A nanobody against a Xanthomonadaceae UspA domain-containing protein

An arginine stands out on this patch of the target, a UspA domain-containing protein from Xanthomonadaceae. It is the only positive side chain in a largely hydrophobic site, which runs from a proline-rich loop through a helical stretch to an aspartate.

Target sequence: MKILVTVDGSDISARALKFAARLAKQVDKAAVIVLHVDPPVFPGVERRIGKEAVQSYHADNHEHALSAARKALARSKVEIEEVRAVGEIAETILAVARKRKAELIVMGSHGRGAVKGVLLGSVSSKVIAQTDIPVTIVR

Starting nanobody: EVQLVESGGGLVQPGRSLTLSCAASGFTGSIIYYGWYRQAPGKQRELVAAILGSYTKYADSVKGRFTISRDNAKNSIYLQMNSLRPEDTALYYCAAEKAGEEYQYWGQGTQVTVSS

Folding the sequences together gives this model.
């Protein structure tokens, strides 16, 4: 069973990852893919500060999110594959899910900018609307 | 409404130091890029220093003398200017770019004058 988990360094995404890891321990030959998608910078930023700066910026953001994920699973025996991508977040989640033939998508209800009183963030809403892969939302 | 407010400019003698501050307010998303620019009379505006995440870039004319830094808790950036020269005399602007937008926000500028 292939489980795709999306992370962004938030507490909600850490809870989603821990849930996916617990589920993976109960399923024979489970594979957990941990995905971080970083939004692109606009071309004007790259022109002003250079391609190397933009690459370093994305690398730092990926490491921040994925180091939090590794810490959350530090005592777990579940093996994970880390995937780093840059792009529109919901579209990239769906593209990776299709490419890797994910059988389940696990994600938090919100990202880092959670708004109180809102049931789902825009990314989770778009993912649910645009896939027939089962999606688990962790609160 | 997005606002950038520079402060800390003034008249100083050559060889002295100044710290410029830029306070950002009214942003509803993450500011991903800050830049300090300057424009001397009769010259084009030029990039002095920029910061994206933890990466910094400086104009060759200020390397080793100027340092850009940011304080995300205060939504502020700073330009530490050491060993000031008369050639550094200019109007200094703070600029910022927000995630998800294709344009820079600009401050009103703060004047730095370096003379005897």
């Amino acid at each position: 069973m292939k489980i795709l988990v999306t992370v962004d360094g938030s507490d909600i995404s850490a809870r989603a990852l821990k849930f996916a890891a617990r589920l993976a321990k109960q399923v024979d030959k489970a594979a957990v893919i941990v995905l971080h998608v970083d939004p692109p910078v606009f071309p004007g930023v790259e022109r002003r500060i250079g391609k190397e700066a933009v690459q370093s910026y994305h690398a730092d953001n990926h490491e921040h999110a994925l180091s939090a994920a590794r810490k959350a699973l530090a005592r777990s025996k579940v093996e994970i594959e880390e995937v780093r991508a840059v792009g529109e977040i919901a579209e990239t989640i769906l593209a990776v899910a299709r490419k890797r033939k994910a059988e389940l998508i696990v994600m938090g209800s919100h990202g880092r900018g959670a708004v109180k009183g809102v049931l789902l963030g825009s990314v989770s809403s778009k993912v649910i609307a645009q896939t027939d892969i089962p999606v688990t939302i962790v609160r | 409404e997005v606002q950038l407010v520079e402060s800390g400019g003034g008249l100083v003698q050559p060889g002295r130091s100044l710290t410029l501050s830029c306070a950002a307010s009214g942003f509803t998303g993450s500011i991903i890029y800050y830049g300090w620019y300057r424009q001397a009379p009769g010259k084009q505006r030029e990039l002095v220093a920029a910061i994206l995440g933890s990466y910094t870039k400086y104009a060759d004319s200020v390397k080793g003398r100027f340092t850009i830094s940011r304080d995300n808790a205060k939504n502020s950036i700073y330009l530490q200017m050491n060993s000031l020269r008369p050639e550094d005399t200019a109007l200094y602007y703070c600029a910022a770019e927000k995630a998800g937008e294709e344009y820079q926000y600009w401050g009103q500028g703060t004047q730095v004058t370096v003379s005897s």

All the structures and outcomes described here are predicted by a model, and none comes from an experiment. Numbering is sequential along each chain and follows no antibody scheme.

In the starting complex the arginine, target R48, forms a salt bridge with binder E97 in CDR3 and lies against Y33 in CDR1. Its neighbour, target I49, is surrounded by binder Y33, A50, L52, Y55 and K57. Binder I32 and L52 both meet target Y57, binder S54 hydrogen-bonds to target D60, and binder E102 rests on target F42. Each round mutates the parent, the best design so far, and is judged against it.

Round 1. The double mutation G53→Y/G100→R is inferior to the parent by the score. Binder G53 in CDR2 only grazes target Y57, as G100 in CDR3 does target F42, and the mutant cannot be placed on the target with confidence. Both changes add bulk and remove backbone freedom, so either could be responsible. The glycines stay.

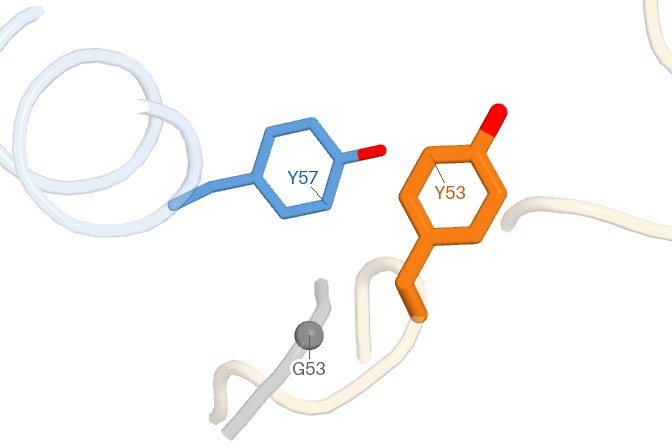
G53→Y beside target Y57, with the old residue in gray, the new side chain in orange and the target in blue. Here and below, any dashes link polar atoms that lie close in one sampled model; a bond that most other predictions lack is treated as absent in the text.

Round 2. E97→Y, in CDR3, scores about level with the parent. The salt bridge to target R48 goes, while the tyrosine lies against target F42 and V45 and hydrogen-bonds to the F42 backbone. This looks like an even trade of a charge pair for packing and a neutral polar contact. The parent keeps E97.

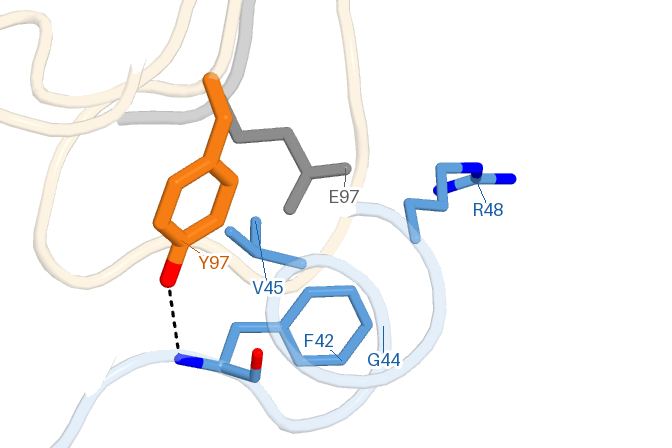
E97→Y with target F42, G44, V45 and R48.

Round 3. G53→V gives a design that is inferior by the score. Where glycine brushes target Y57, valine leaves no reliable model of the complex. This time binder position 53 is tested alone, and the result suggests that CDR2 either lacks room for a branched side chain there or needs a backbone conformation that glycine adopts more easily.

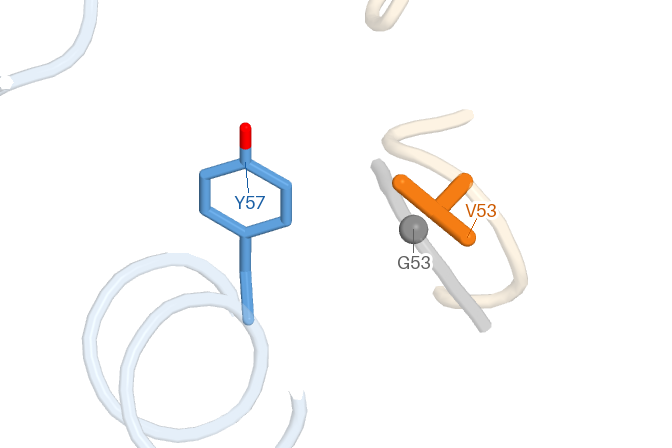
G53→V next to target Y57.

Round 4. By the score, Y33→V in CDR1 is inferior. The parent's tyrosine lies across target R48 and I49, and the mutant's position on the target is uncertain. An aromatic ring offers a broad face to both the long arginine side chain and the isoleucine, and valine is probably too short to cover them.

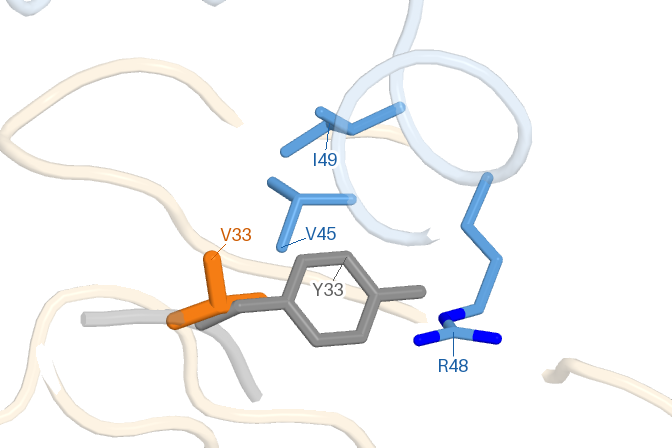
Y33→V with target V45, R48 and I49.

Round 5. With E101→P in CDR3, the score is essentially unchanged. Glutamate and proline alike only skim target F42. Elsewhere, binder G100 gains a backbone-to-backbone hydrogen bond with target P40, and binder S54 loses its bond to target D60. Proline may reshape the loop enough to exchange one polar contact for another, and the mutation is not kept.

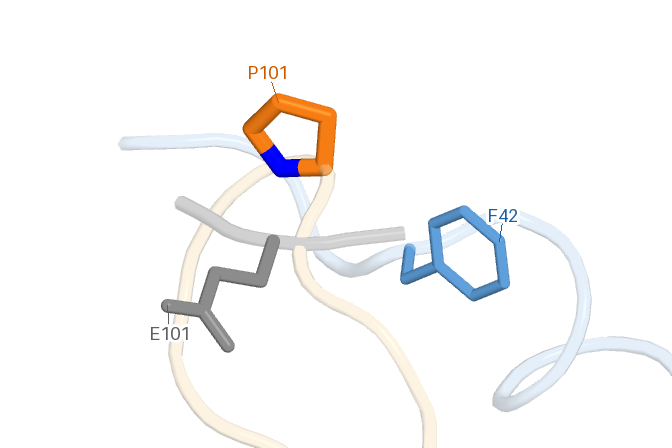
E101→P near target F42, with the old binder laid onto the new pose.

Round 6. Y55→W, in CDR2, proves inferior by the score. Tyrosine sits against target I49 and A53, whereas the tryptophan variant has no dependable pose. The side chain is still aromatic, but its larger fused ring may be hard to fit against this helical surface.

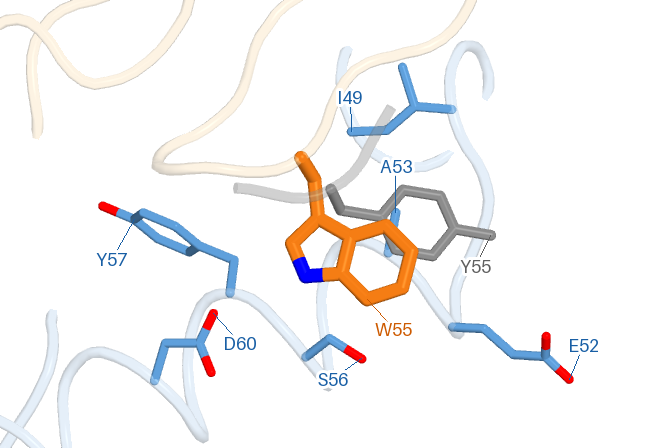
Y55→W among target I49, E52, A53, S56, Y57 and D60.

Round 7. The G53→T variant is inferior by the score. Glycine's light touch on target Y57 gives way to a complex too uncertain to interpret. Threonine has roughly valine's shape with a hydroxyl in place of a methyl, so added polarity does not appear to relieve the problem.

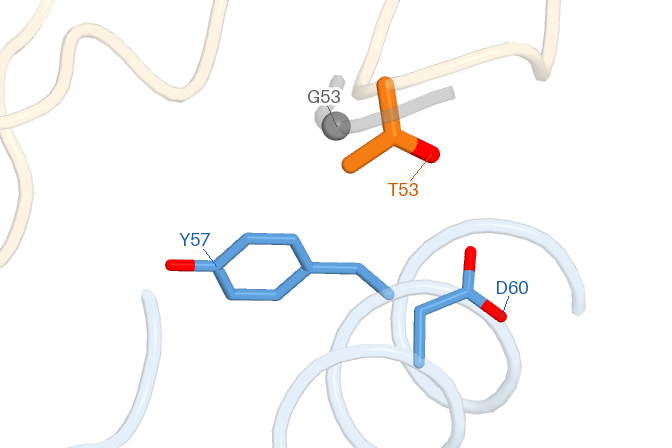
G53→T with target Y57 and D60.

Round 8. A50→E, at the base of CDR2, is inferior to the parent by the score. The alanine methyl touches target I49, and no convincing arrangement emerges with glutamate. Target R48 might seem an inviting partner, but the carboxylate would more likely end up crowded against the isoleucine, where shedding its water is costly.

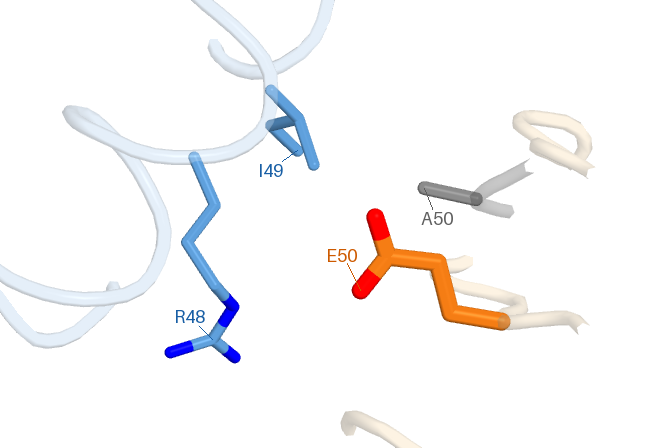
A50→E beside target R48 and I49.

Round 9. A50→V comes out inferior by the score. Valine preserves the hydrophobic character of alanine's contact with target I49, yet the model cannot settle on a complex. Since a charged and a nonpolar replacement both fare poorly, size is the simplest shared explanation: there may be room for little more than a methyl.

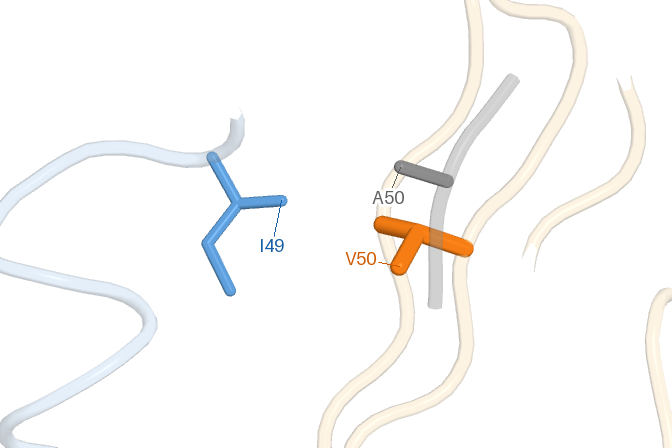
A50→V next to target I49.

Round 10. S54→H in CDR2 makes no appreciable difference to the score. Serine's hydrogen bond to target D60 is replaced by a glancing contact. Around target R48, binder Y33 and framework Y37 gain hydrogen bonds and framework L47 gains packing, while binder Y33, A50 and Y55 all lose their packing against target I49. The gains and losses seem to cancel, and the parent retains serine.

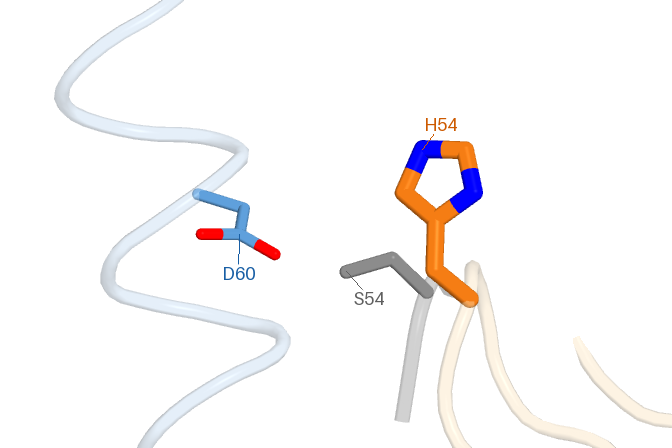
S54→H with target D60.

Round 11. The design carrying I32→W in CDR1 is inferior by the score. Isoleucine spans target V41 and Y57, linking the loop and helical parts of the site, and with tryptophan the binder has no trustworthy placement. A rigid indole is plausibly too large for a space that suits an aliphatic side chain.

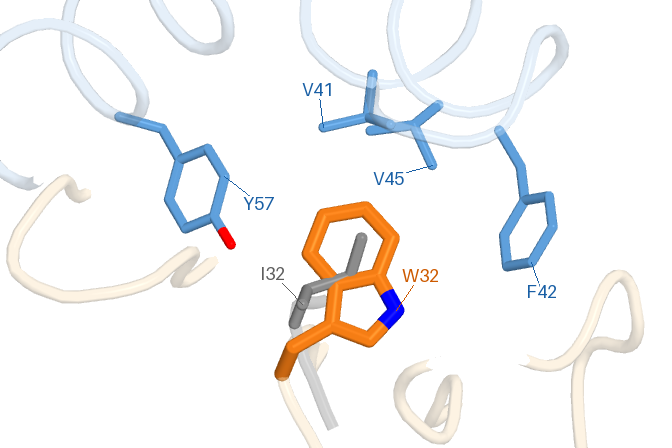
I32→W among target V41, F42, V45 and Y57.

Round 12. E97→D is superior by the score and becomes the parent. Aspartate keeps the salt bridge to target R48 and adds packing against target V45. Being one methylene shorter, it may let CDR3 sit closer while holding the charge pair with less side-chain freedom. Tyrosine in round 2 also reaches V45 but gives up the salt bridge, so having both contacts is the likely advantage.

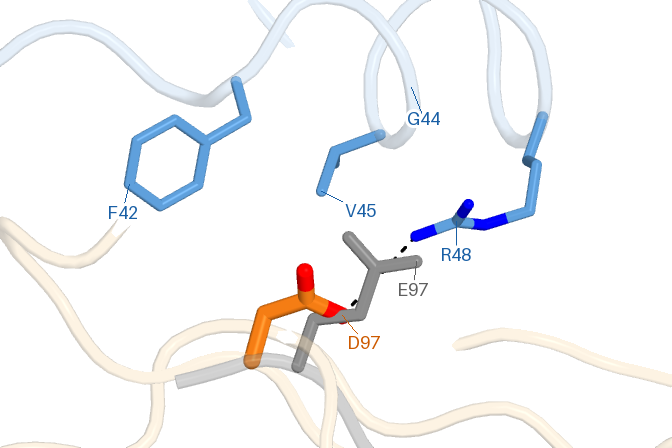
E97→D with target F42, G44, V45 and R48.

Round 13. Added to the D97 parent, Y55→R is superior by the score and is carried forward. Tyrosine's contacts with target I49 and A53 give way to packing on target S56 and a salt bridge with target D60, and binder L52 picks up target V41. Unlike the tryptophan of round 6, arginine is flexible and charged, which probably lets it lie along the helix and reach the aspartate.

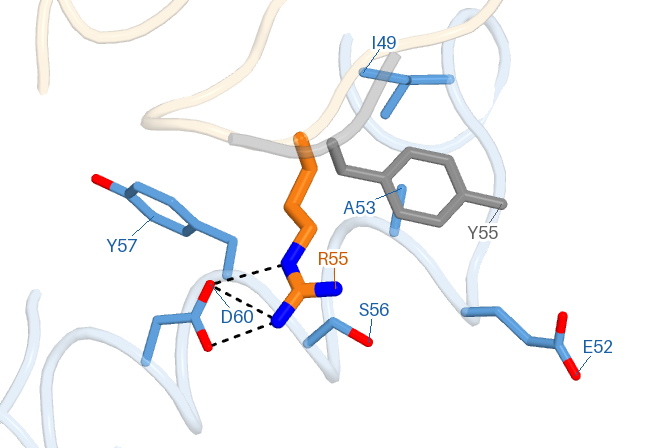
Y55→R among target I49, E52, A53, S56, Y57 and D60.

Round 14. G53→T, now alongside D97 and R55, is far inferior by the score. Glycine still makes only marginal contact with target Y57, and threonine again yields no credible pose. The apparent need for glycine thus survives a change of neighbour, and a residue with hardly any contact can still be difficult to replace.

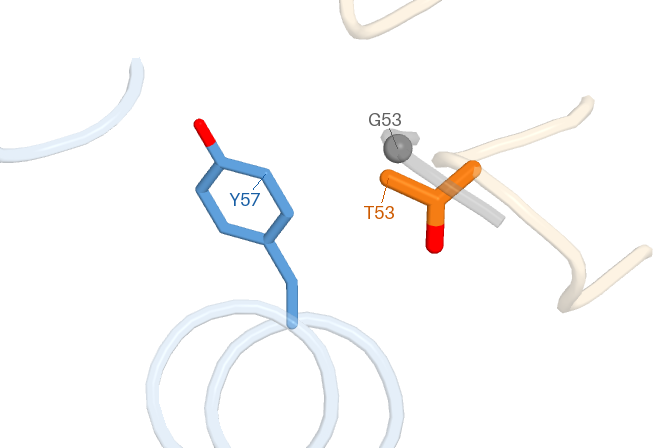
G53→T beside target Y57.

Round 15. S54→R yields a design superior by the score, and this is the new parent. By this stage the serine only just reaches target D60, whereas arginine forms a salt bridge with it, giving the aspartate a partner beside binder R55. Histidine, shorter and mostly neutral, brings no gain on the earlier parent in round 10, so reach and positive charge probably both matter.

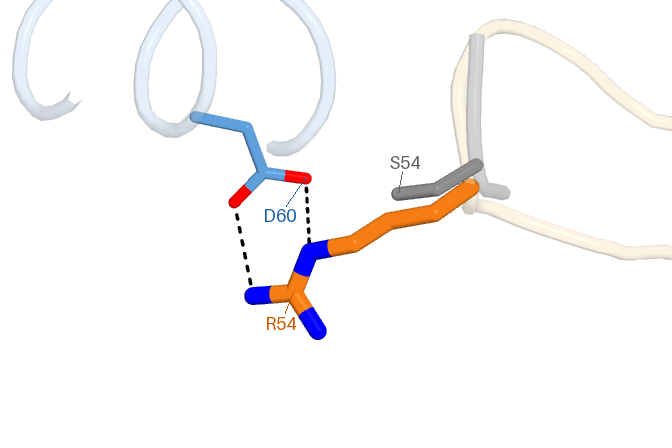
S54→R with target D60.

Round 16. Together, A99→V/G100→F in CDR3 are superior by the score, and both are kept. In the parent, A99 has no steady target contact and G100 merely brushes target F42. Both new side chains rest on target P39, whose nonpolar ring is a good partner for aliphatic and aromatic groups. Covering it plausibly explains the gain, though neither mutation is tested alone and the credit cannot be divided.

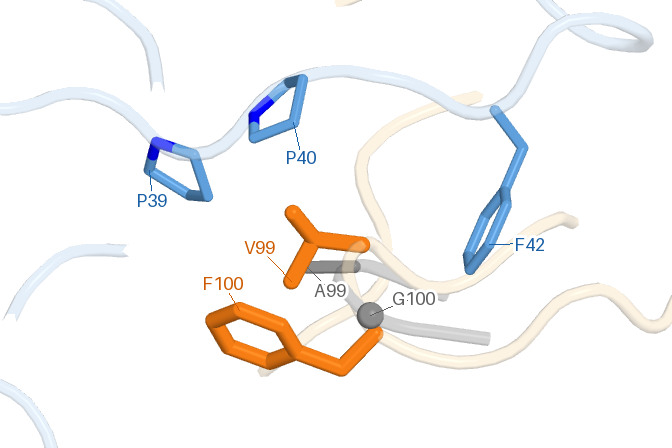
A99→V/G100→F with target P39, P40 and F42.

Round 17. L52→I, in CDR2, is far inferior to the parent by the score. Leucine nestles among target V41, V45, I49, V54 and Y57, while the isoleucine variant cannot be positioned reliably. The two are isomers, so shape is the likely issue: moving the branch next to the backbone may spoil a close fit or strain the loop. Leucine stays.

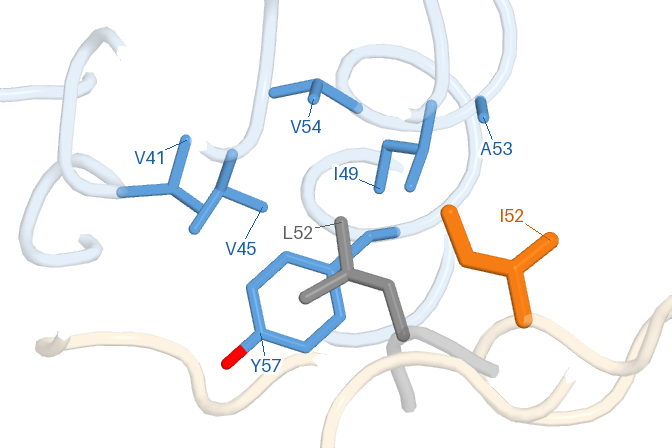
L52→I among target V41, V45, I49, A53, V54 and Y57.

The best design overall is the one from round 16, which carries S54→R/Y55→R/E97→D/A99→V/G100→F. It is far superior to the start by the score, and its interface is predicted with confidence.

Final nanobody: EVQLVESGGGLVQPGRSLTLSCAASGFTGSIIYYGWYRQAPGKQRELVAAILGRRTKYADSVKGRFTISRDNAKNSIYLQMNSLRPEDTALYYCAADKVFEEYQYWGQGTQVTVSS

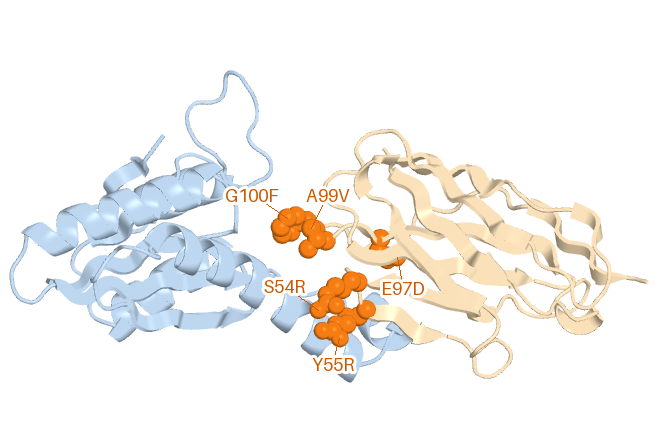
The whole final complex, with the target in pale blue, the binder in pale orange and the side chains that differ from the start as orange spheres.

What the predictions favor against this target is a closely fitted hydrophobic centre with complementary charges on either side. At the centre, binder position 52 calls for leucine, with isoleucine at 32 against target V41 and Y57 and a small alanine at 50 against target I49. Binder Y33 supplies an aromatic face for target V45, R48 and I49, and glycine is preferred at binder position 53 over everything tried there.

Target R48 is best served by a short acid, binder D97, which also touches target V45. In the final model that arginine is further held by hydrogen bonds with binder Y33 and Y37, packing from binder L47, and a bond from binder K57 to its backbone. Target D60 favors long, positive side chains, here arginines at binder positions 54 and 55. Over the target loop, the predictions favor the nonpolar binder pair V99 and F100 on target P39, while binder E102 remains against target F42.

Mutations that merely exchange one contact for another bring no predicted benefit. The changes to avoid in the binder are added bulk at 50 or 53, tryptophan at 32 or 55, shrinking Y33 to valine, and even the seemingly conservative isoleucine at 52.